The target was an anti-sigma regulatory factor from Paenibacillus.

Target sequence: MEMMHIGIQSDVIHARERGREIARSVGFNLVDQTIIAYTISELALKLISFAEKGHMTIRQLCYSKGEQASGVEVRLFDHFRGPSRIQQQWLDKFAADLELTHDQLRGTMITFRKWIHSEVRYSTPNCAAGEE

Starting minibinder: SGYDKYVTPEQRKALALAKFIFKKHGISEDVVDIAIEKLGMVYIAKKAAREEGDEEGAQKKIDELVDYLKEIAPDDSHLIQDIKELISV

Folding the sequences together gives this model.
């Protein structure tokens, strides 16, 4: 799992590039790498638009314990801000599956997950090679 | 749309993604159509380069697309970067 602070424009550039690099290492094709990078940059830019600071985490996913990594999970968090002004309707504008979680004690978390070739996947999470 | 029958399924997805990205950046639909055609022509030219060795033709189409992106969205580095990365599809 990798964590990055998000507060300024250069952070967004670094975050999208790390997301692309991780997606490439997992084996995503170029279109899916671009979807992942685009989603990261749009969500990070949204976070900055509120003059907020936050962080992003990226980790590799797998369907079965002991298998190679075959997905990525990206989470974006605001820091000590009250309830997010980000609404599910805004998130629905993306092609990706996005989950919005509100925790009034911890702030807002947005989760994005993407799997390689979902039609050939098992639903057993855990990776031996991609856990860290 | 002369490219539609000649691009790969992955390139077709890239064209659809590019169209979505252009619209999210507020590019007007008529400009989007032109930009998408240029990206499609890049894919055709890359096929010719691979099959017939016309690397200069492919590079010319790439340069035309990149120049057009800089004309329509000169200050939108994220848009330009996303579309340029789809060239490699």
């Amino acid at each position: 799992m990798e964590m990055m602070h998000i507060g300024i424009q250069s952070d967004v550039i670094h975050a999208r590039e790390r997301g692309r690099e991780i997606a490439r290492s997992v084996g995503f094709n170029l279109v899916d790498q671009t979807i992942i990078a685009y989603t990261i940059s749009e969500l990070a830019l949204k976070l900055i638009s509120f003059a907020e600071k936050g962080h992003m985490t990226i980790r590799q996913l797998c369907y079965s314990k002991g298998e190679q990594a075959s997905g990525v999970e990206v989470r974006l968090f605001d820091h000590f801000r009250g309830p997010s002004r980000i609404q599910q309707q805004w998130l629905d504008k993306f092609a990706a599956d996005l989950e919005l979680t509100h925790d009034q004690l911890r702030g807002t978390m947005i989760t994005f997950r993407k799997w390689i070739h979902s039609e050939v996947r098992y639903s057993t999470p855990n990776c031996a090679a991609g856990e860290e | 749309s002369g490219y539609d029958k000649y691009v790969t399924p992955e390139q077709r997805k890239a064209l659809a993604l590019a169209k979505f990205i252009f619209k999210k950046h507020g590019i007007s639909e008529d400009v989007v159509d032109i930009a998408i055609e240029k990206l499609g022509m890049v894919y055709i030219a890359k096929k010719a380069a691979r099959e017939e060795g016309d690397e200069e033709g492919a590079q010319k189409k790439i340069d035309e697309l990149v120049d057009y992106l800089k004309e329509i969205a000169p200050d939108d580095s994220h848009l330009i970067q996303d579309i340029k990365e789809l060239i490699s599809v």

All structures and binding effects described here were computed rather than measured, and they may be mistaken.

The first trial made the edit Phe20Val in the binder's first helix. The starting design had no reliable placement on the target, so Phe20 had no assignable partners. The predicted binding verdict was unfavorable. The variant could not be placed either, leaving the loss unexplained.

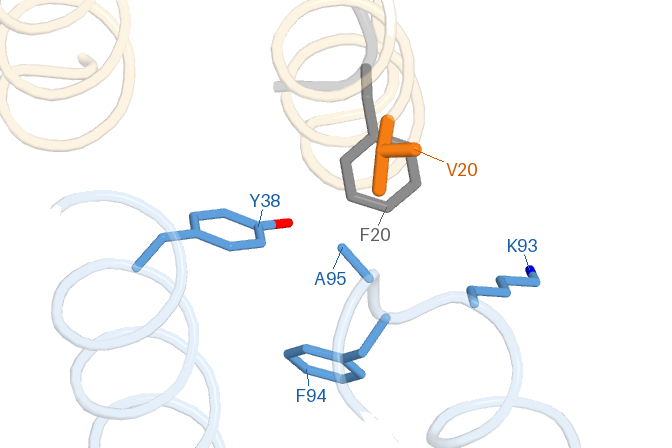
Phe20Val, with the old side chain in gray, the new one in orange, and target Tyr38, Lys93, Phe94 and Ala95 in blue. These views use one predicted model apiece and draw its polar contacts as dashes; the description keeps to bonds found in a majority of the models.

Asp82Leu changed an acid in the binder's fourth helix whose partners were likewise unknown. Carrying this edit, the design was predicted to bind more weakly than the start. Its position remained uncertain, but trading the charge for a hydrophobic side chain was apparently not enough.

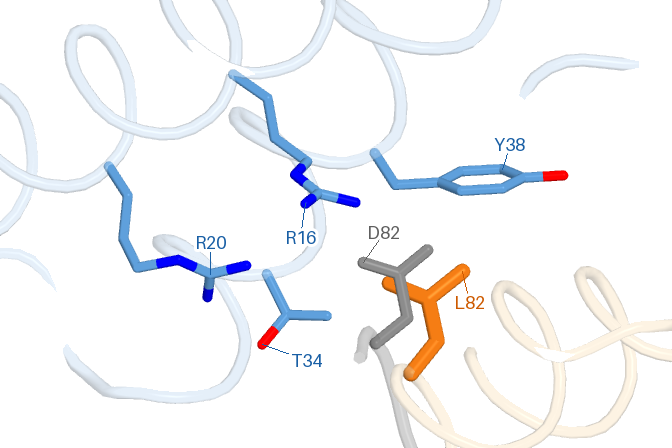
Asp82Leu, with target Arg16, Arg20, Thr34 and Tyr38.

Asp82His replaced the same aspartate. The result for predicted binding was a gain over the start, making this the best design so far. The binder now took up a defined position, with His82 against target Arg16 and Tyr38. A polar, largely neutral ring plausibly suited both the guanidinium group and the aromatic neighbor.

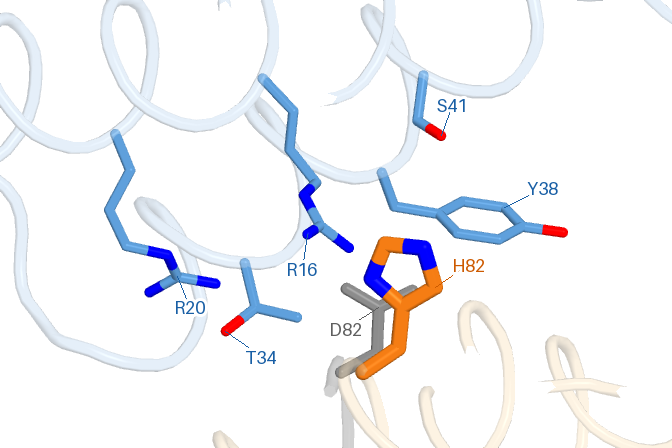
Asp82His, with target Arg16, Arg20, Thr34, Tyr38 and Ser41.

On that background, Lys24Asp reversed the charge of a first-helix residue that only grazed target Tyr38, Trp90 and Lys93. Under this edit, predicted affinity rose sharply, and it was kept. Asp24 formed a salt bridge with target Lys93 and a hydrogen bond to target Tyr38. Binder Phe20 left target Phe94 and settled against that tyrosine, to which binder His25 also gained a hydrogen bond. Turning two neighboring positive charges into a complementary pair probably outweighed the cost of putting an acid near target Glu42.

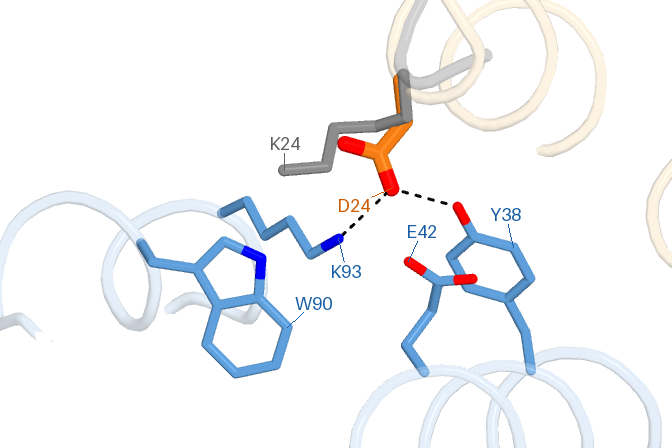
Lys24Asp, with target Tyr38, Glu42, Trp90 and Lys93.

His78Trp enlarged a fourth-helix residue that hydrogen-bonded to target Gln9 and Arg16 and rested against Arg16 and Leu45. The computed verdict on binding was strongly unfavorable. Tryptophan reached target Val12 and Ile13 as well, but made neither hydrogen bond. Binder His82 and Glu85 gained polar links to target Arg16, while binder Phe20 lost target Tyr38 and binder His25 lost its bond to target Glu42. The added hydrophobic surface seemingly could not repay those losses.

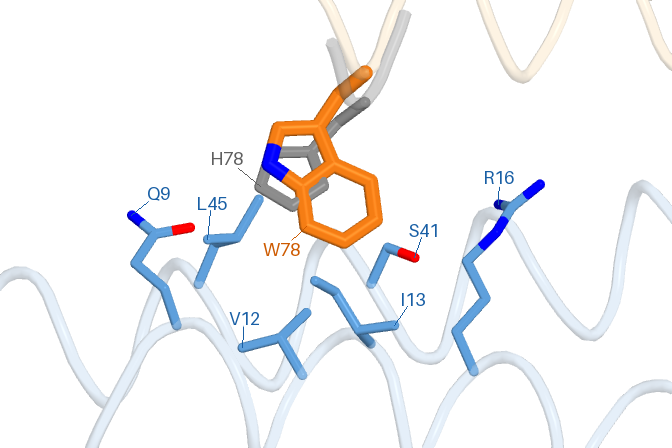
His78Trp, with target Gln9, Val12, Ile13, Arg16 and Leu45.

The next trial combined Ala14Leu and His82Glu. Binder Ala14, in the first helix, scarcely reached target Val31, while His82 lay against target Arg16 and Tyr38. With both edits, the design was expected to bind far more weakly than the best design so far. Leu14 only brushed target Val31 and Ile35, and Glu82 paired with target Arg20 and hydrogen-bonded to Tyr38. The whole binder shifted, its Asp24 losing the bond to target Tyr38 and gaining a salt bridge to Arg16. New salt bridges may thus have come with a poorer overall fit, though neither edit could be blamed alone.

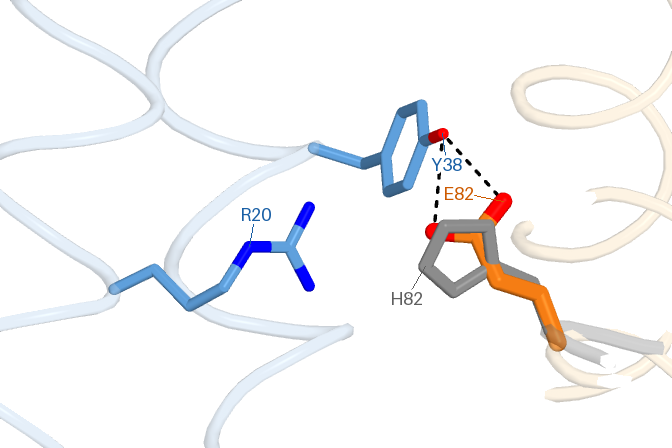
His82Glu, with target Arg20 and Tyr38 and the old binder superimposed on the new pose.

Leu17His altered a first-helix leucine seated against target Thr34 and Ile35. The modelled result was a large loss of binding relative to the best design so far. The variant had no dependable placement, suggesting that this largely nonpolar patch accommodated a polar ring poorly.

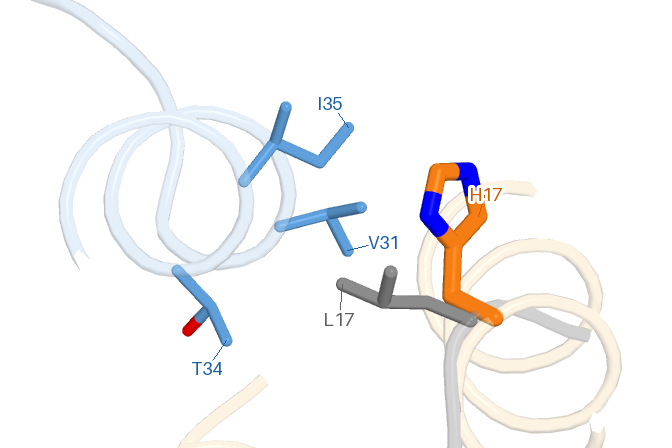
Leu17His overlaid on the earlier pose, with target Val31, Thr34 and Ile35.

His78Phe again removed the histidine bonded to target Gln9 and Arg16. Predicted affinity moved downward. Phenylalanine touched target Val12, Ile13, Arg16, Ser41 and Leu45, and binder His82 and Glu85 gained polar contacts, but binder His25 lost its hold on target Tyr38. As with tryptophan, broader packing seemed a poor substitute for the hydrogen bonds of His78.

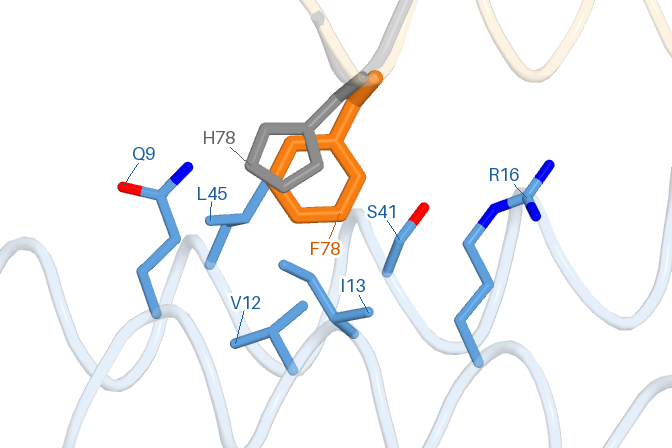
His78Phe, with target Gln9, Val12, Ile13, Arg16, Ser41 and Leu45.

Glu85Tyr replaced a fourth-helix glutamate that leaned on target Arg20. The predicted binding verdict was favorable, and the edit was carried forward. Tyr85 kept that contact, extended across target Glu17, Thr34 and Ala37, and hydrogen-bonded to Arg16 and Glu17. Binder His78 also reached target Val12, and binder Gln81 met target Arg16. Tyrosine probably helped by covering more surface while still offering a polar tip to charged neighbors.

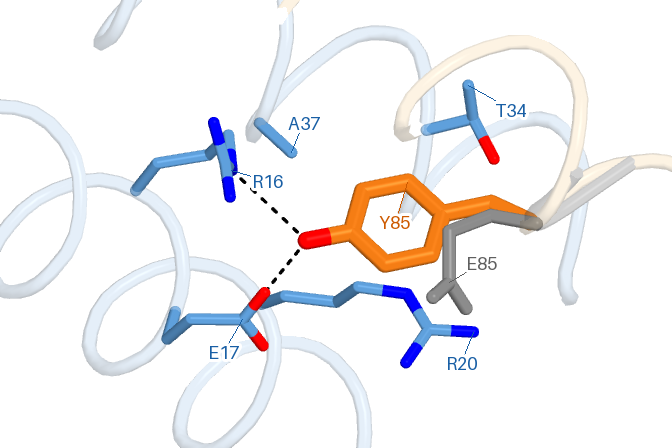
Glu85Tyr, with target Arg16, Glu17, Arg20, Thr34 and Ala37.

Asp24Phe and Val89Arg came together. Binder Asp24 had linked target Tyr38 and Lys93, while Val89, at the binder's C-terminus, lay against target Leu30 and Val31. Carrying the pair, the binder was predicted to be much weaker than the best design so far. No clear binding arrangement emerged. Either removing a salt bridge or bringing a charge onto a hydrophobic patch could have been responsible.

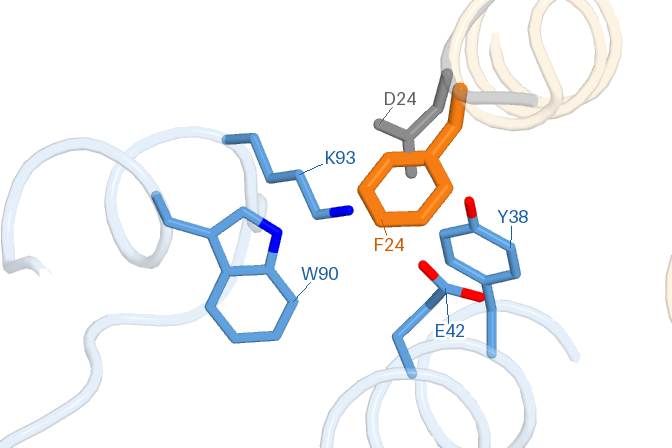
Asp24Phe overlaid on the earlier pose, with target Tyr38, Glu42, Trp90 and Lys93.

Phe20Ser removed the binder ring that rested against target Tyr38 and Lys93. For computed binding, the result was a loss against the best design so far. Serine made no lasting contact, and binder His25 lost its hydrogen bond to target Tyr38. Together with the earlier valine, this suggested that the position needed bulk to reach the target.

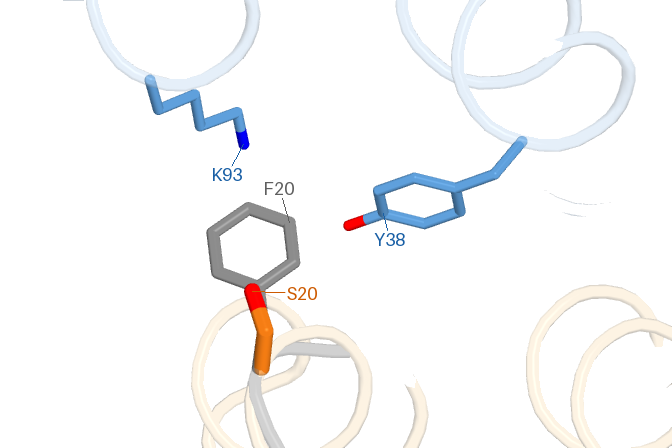
Phe20Ser, with target Tyr38 and Lys93.

His82Arg changed the histidine lying against target Arg16 and Tyr38. Under this edit, predicted affinity fell steeply. The binder could no longer be positioned with confidence, perhaps because a long, positive side chain was crowded or repelled beside the target's arginine.

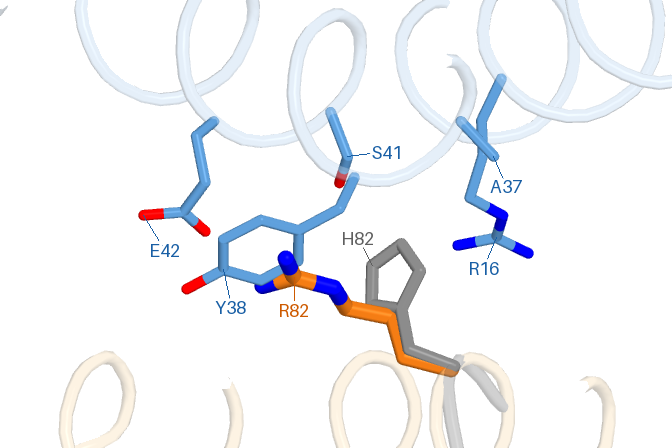
His82Arg overlaid on the earlier pose, with target Arg16, Ala37, Tyr38, Ser41 and Glu42.

Ile21Ala shortened a first-helix residue in contact with target Tyr38. The modelled verdict on binding was heavily unfavorable. This variant also lacked a settled position, so the isoleucine probably supplied important hydrophobic support for the tyrosine ring.

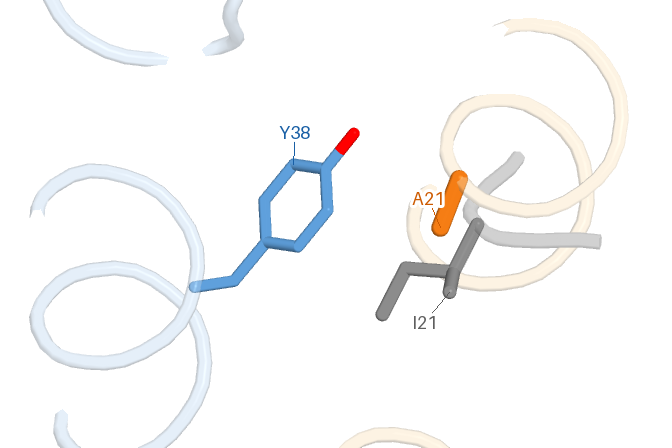
Ile21Ala, with target Tyr38.

Leu17Met revisited the leucine against target Thr34 and Ile35. With methionine, the design was expected to bind far more weakly than the best design so far. Met17 touched target Ile35 and Tyr38, but both it and binder Tyr85 were now out of contact with target Thr34, and binder His25 lost its bond to target Glu42. Given the histidine result too, leucine's branched shape seemed to matter along with its hydrophobicity.

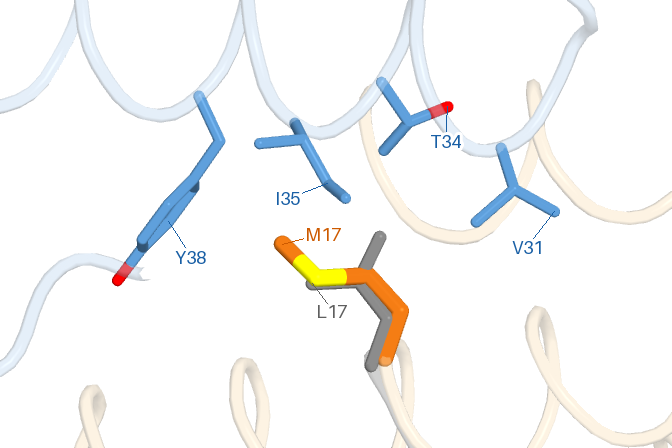
Leu17Met, with target Val31, Thr34, Ile35 and Tyr38.

Another trial paired Glu10Leu with Ser88Glu. Glu10, in the binder's first helix, hydrogen-bonded to target Asn29 and touched Val31, while Ser88, in its fourth, hardly reached target Leu30. The result was a predicted gain in binding over the best design so far, and both edits were kept. Leu10 nestled against target Asn29 and Val31, and Glu88 formed a salt bridge with target Arg20. A better hydrophobic match, the new charge pair, or both could have contributed.

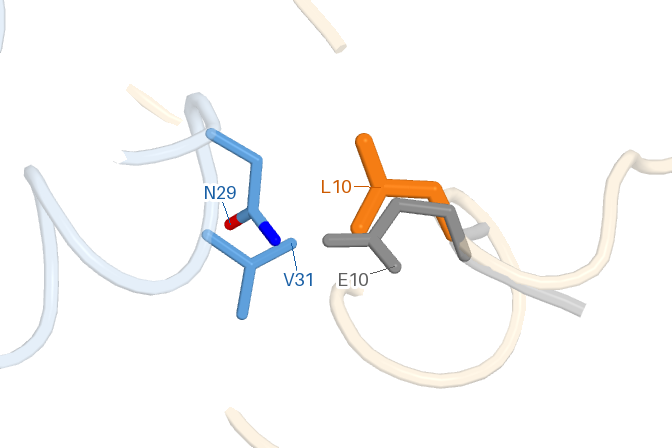
Glu10Leu, with target Asn29 and Val31.

His82Asn put an amide in place of the ring beside target Arg16 and Tyr38. Predicted affinity hardly moved, so histidine stayed. Asn82 lay against target Tyr38 and hydrogen-bonded to its backbone, while packing contacts elsewhere were both gained and lost. A modestly sized, neutral polar side chain appeared sufficient here.

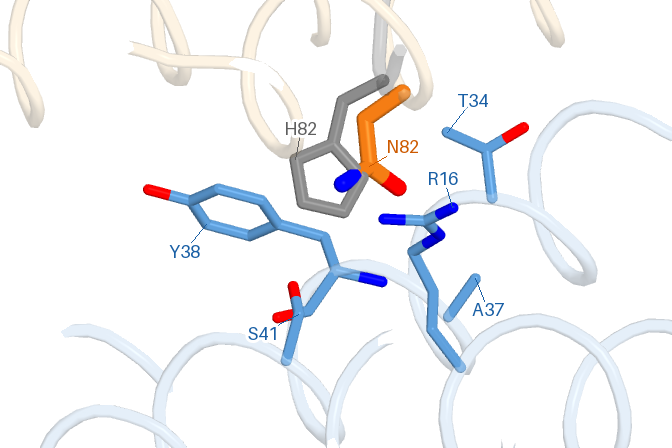
His82Asn, with target Arg16, Thr34, Ala37, Tyr38 and Ser41.

Leu86Ile moved the branch point of a fourth-helix side chain touching target Thr34. The computed binding verdict was neutral, and leucine was retained. Isoleucine preserved the contact, which may explain the tolerance, although binder Tyr85 lost touch with the same threonine.

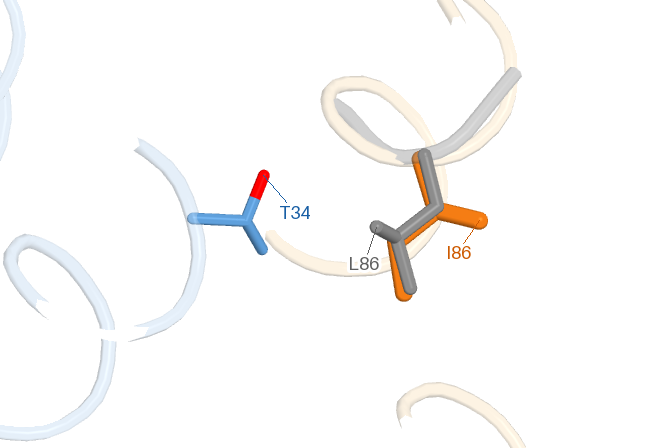
Leu86Ile, with target Thr34.

The best design overall carried Glu10Leu, Lys24Asp, Asp82His, Glu85Tyr and Ser88Glu. It was predicted to bind far better than the start, with a confidently modelled interface.

Final sequence: SGYDKYVTPLQRKALALAKFIFKDHGISEDVVDIAIEKLGMVYIAKKAAREEGDEEGAQKKIDELVDYLKEIAPDDSHLIQHIKYLIEV

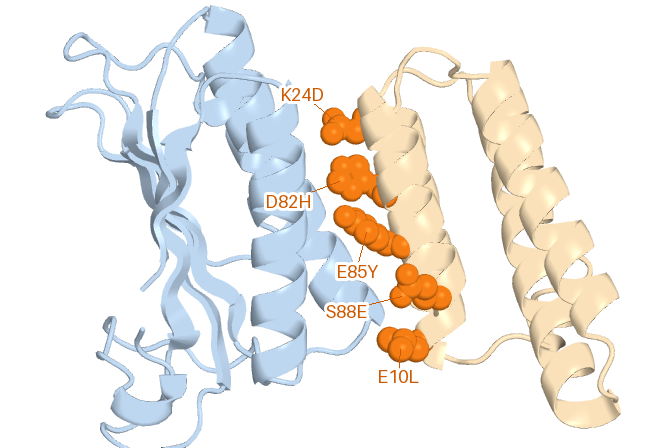
The final complex, with the target in pale blue, the binder in pale orange, and side chains that differ from the start as orange spheres.

Taken together, the predictions favored a binder whose first and fourth helices met around target Tyr38. On the first helix, that meant bulky hydrophobic residues at 20 and 21, hydrogen bonds from Asp24 and His25, and the negative charge at 24 facing target Lys93. Binder Leu17 suited target Thr34 and Ile35, while binder Leu10 and Val89 covered the patch around target Val31, though those two were changed only in paired edits.

On the fourth helix, the predictions favored His78 for its hydrogen bonds to target Gln9 and Arg16, histidine or asparagine at 82, tyrosine at 85, and leucine or isoleucine at 86. An acid at 88, facing target Arg20, may also have helped. They argued against shrinking binder positions 20 or 21, replacing Leu17 even with methionine, putting larger hydrophobic rings at 78, or placing a charged or purely aliphatic side chain at 82.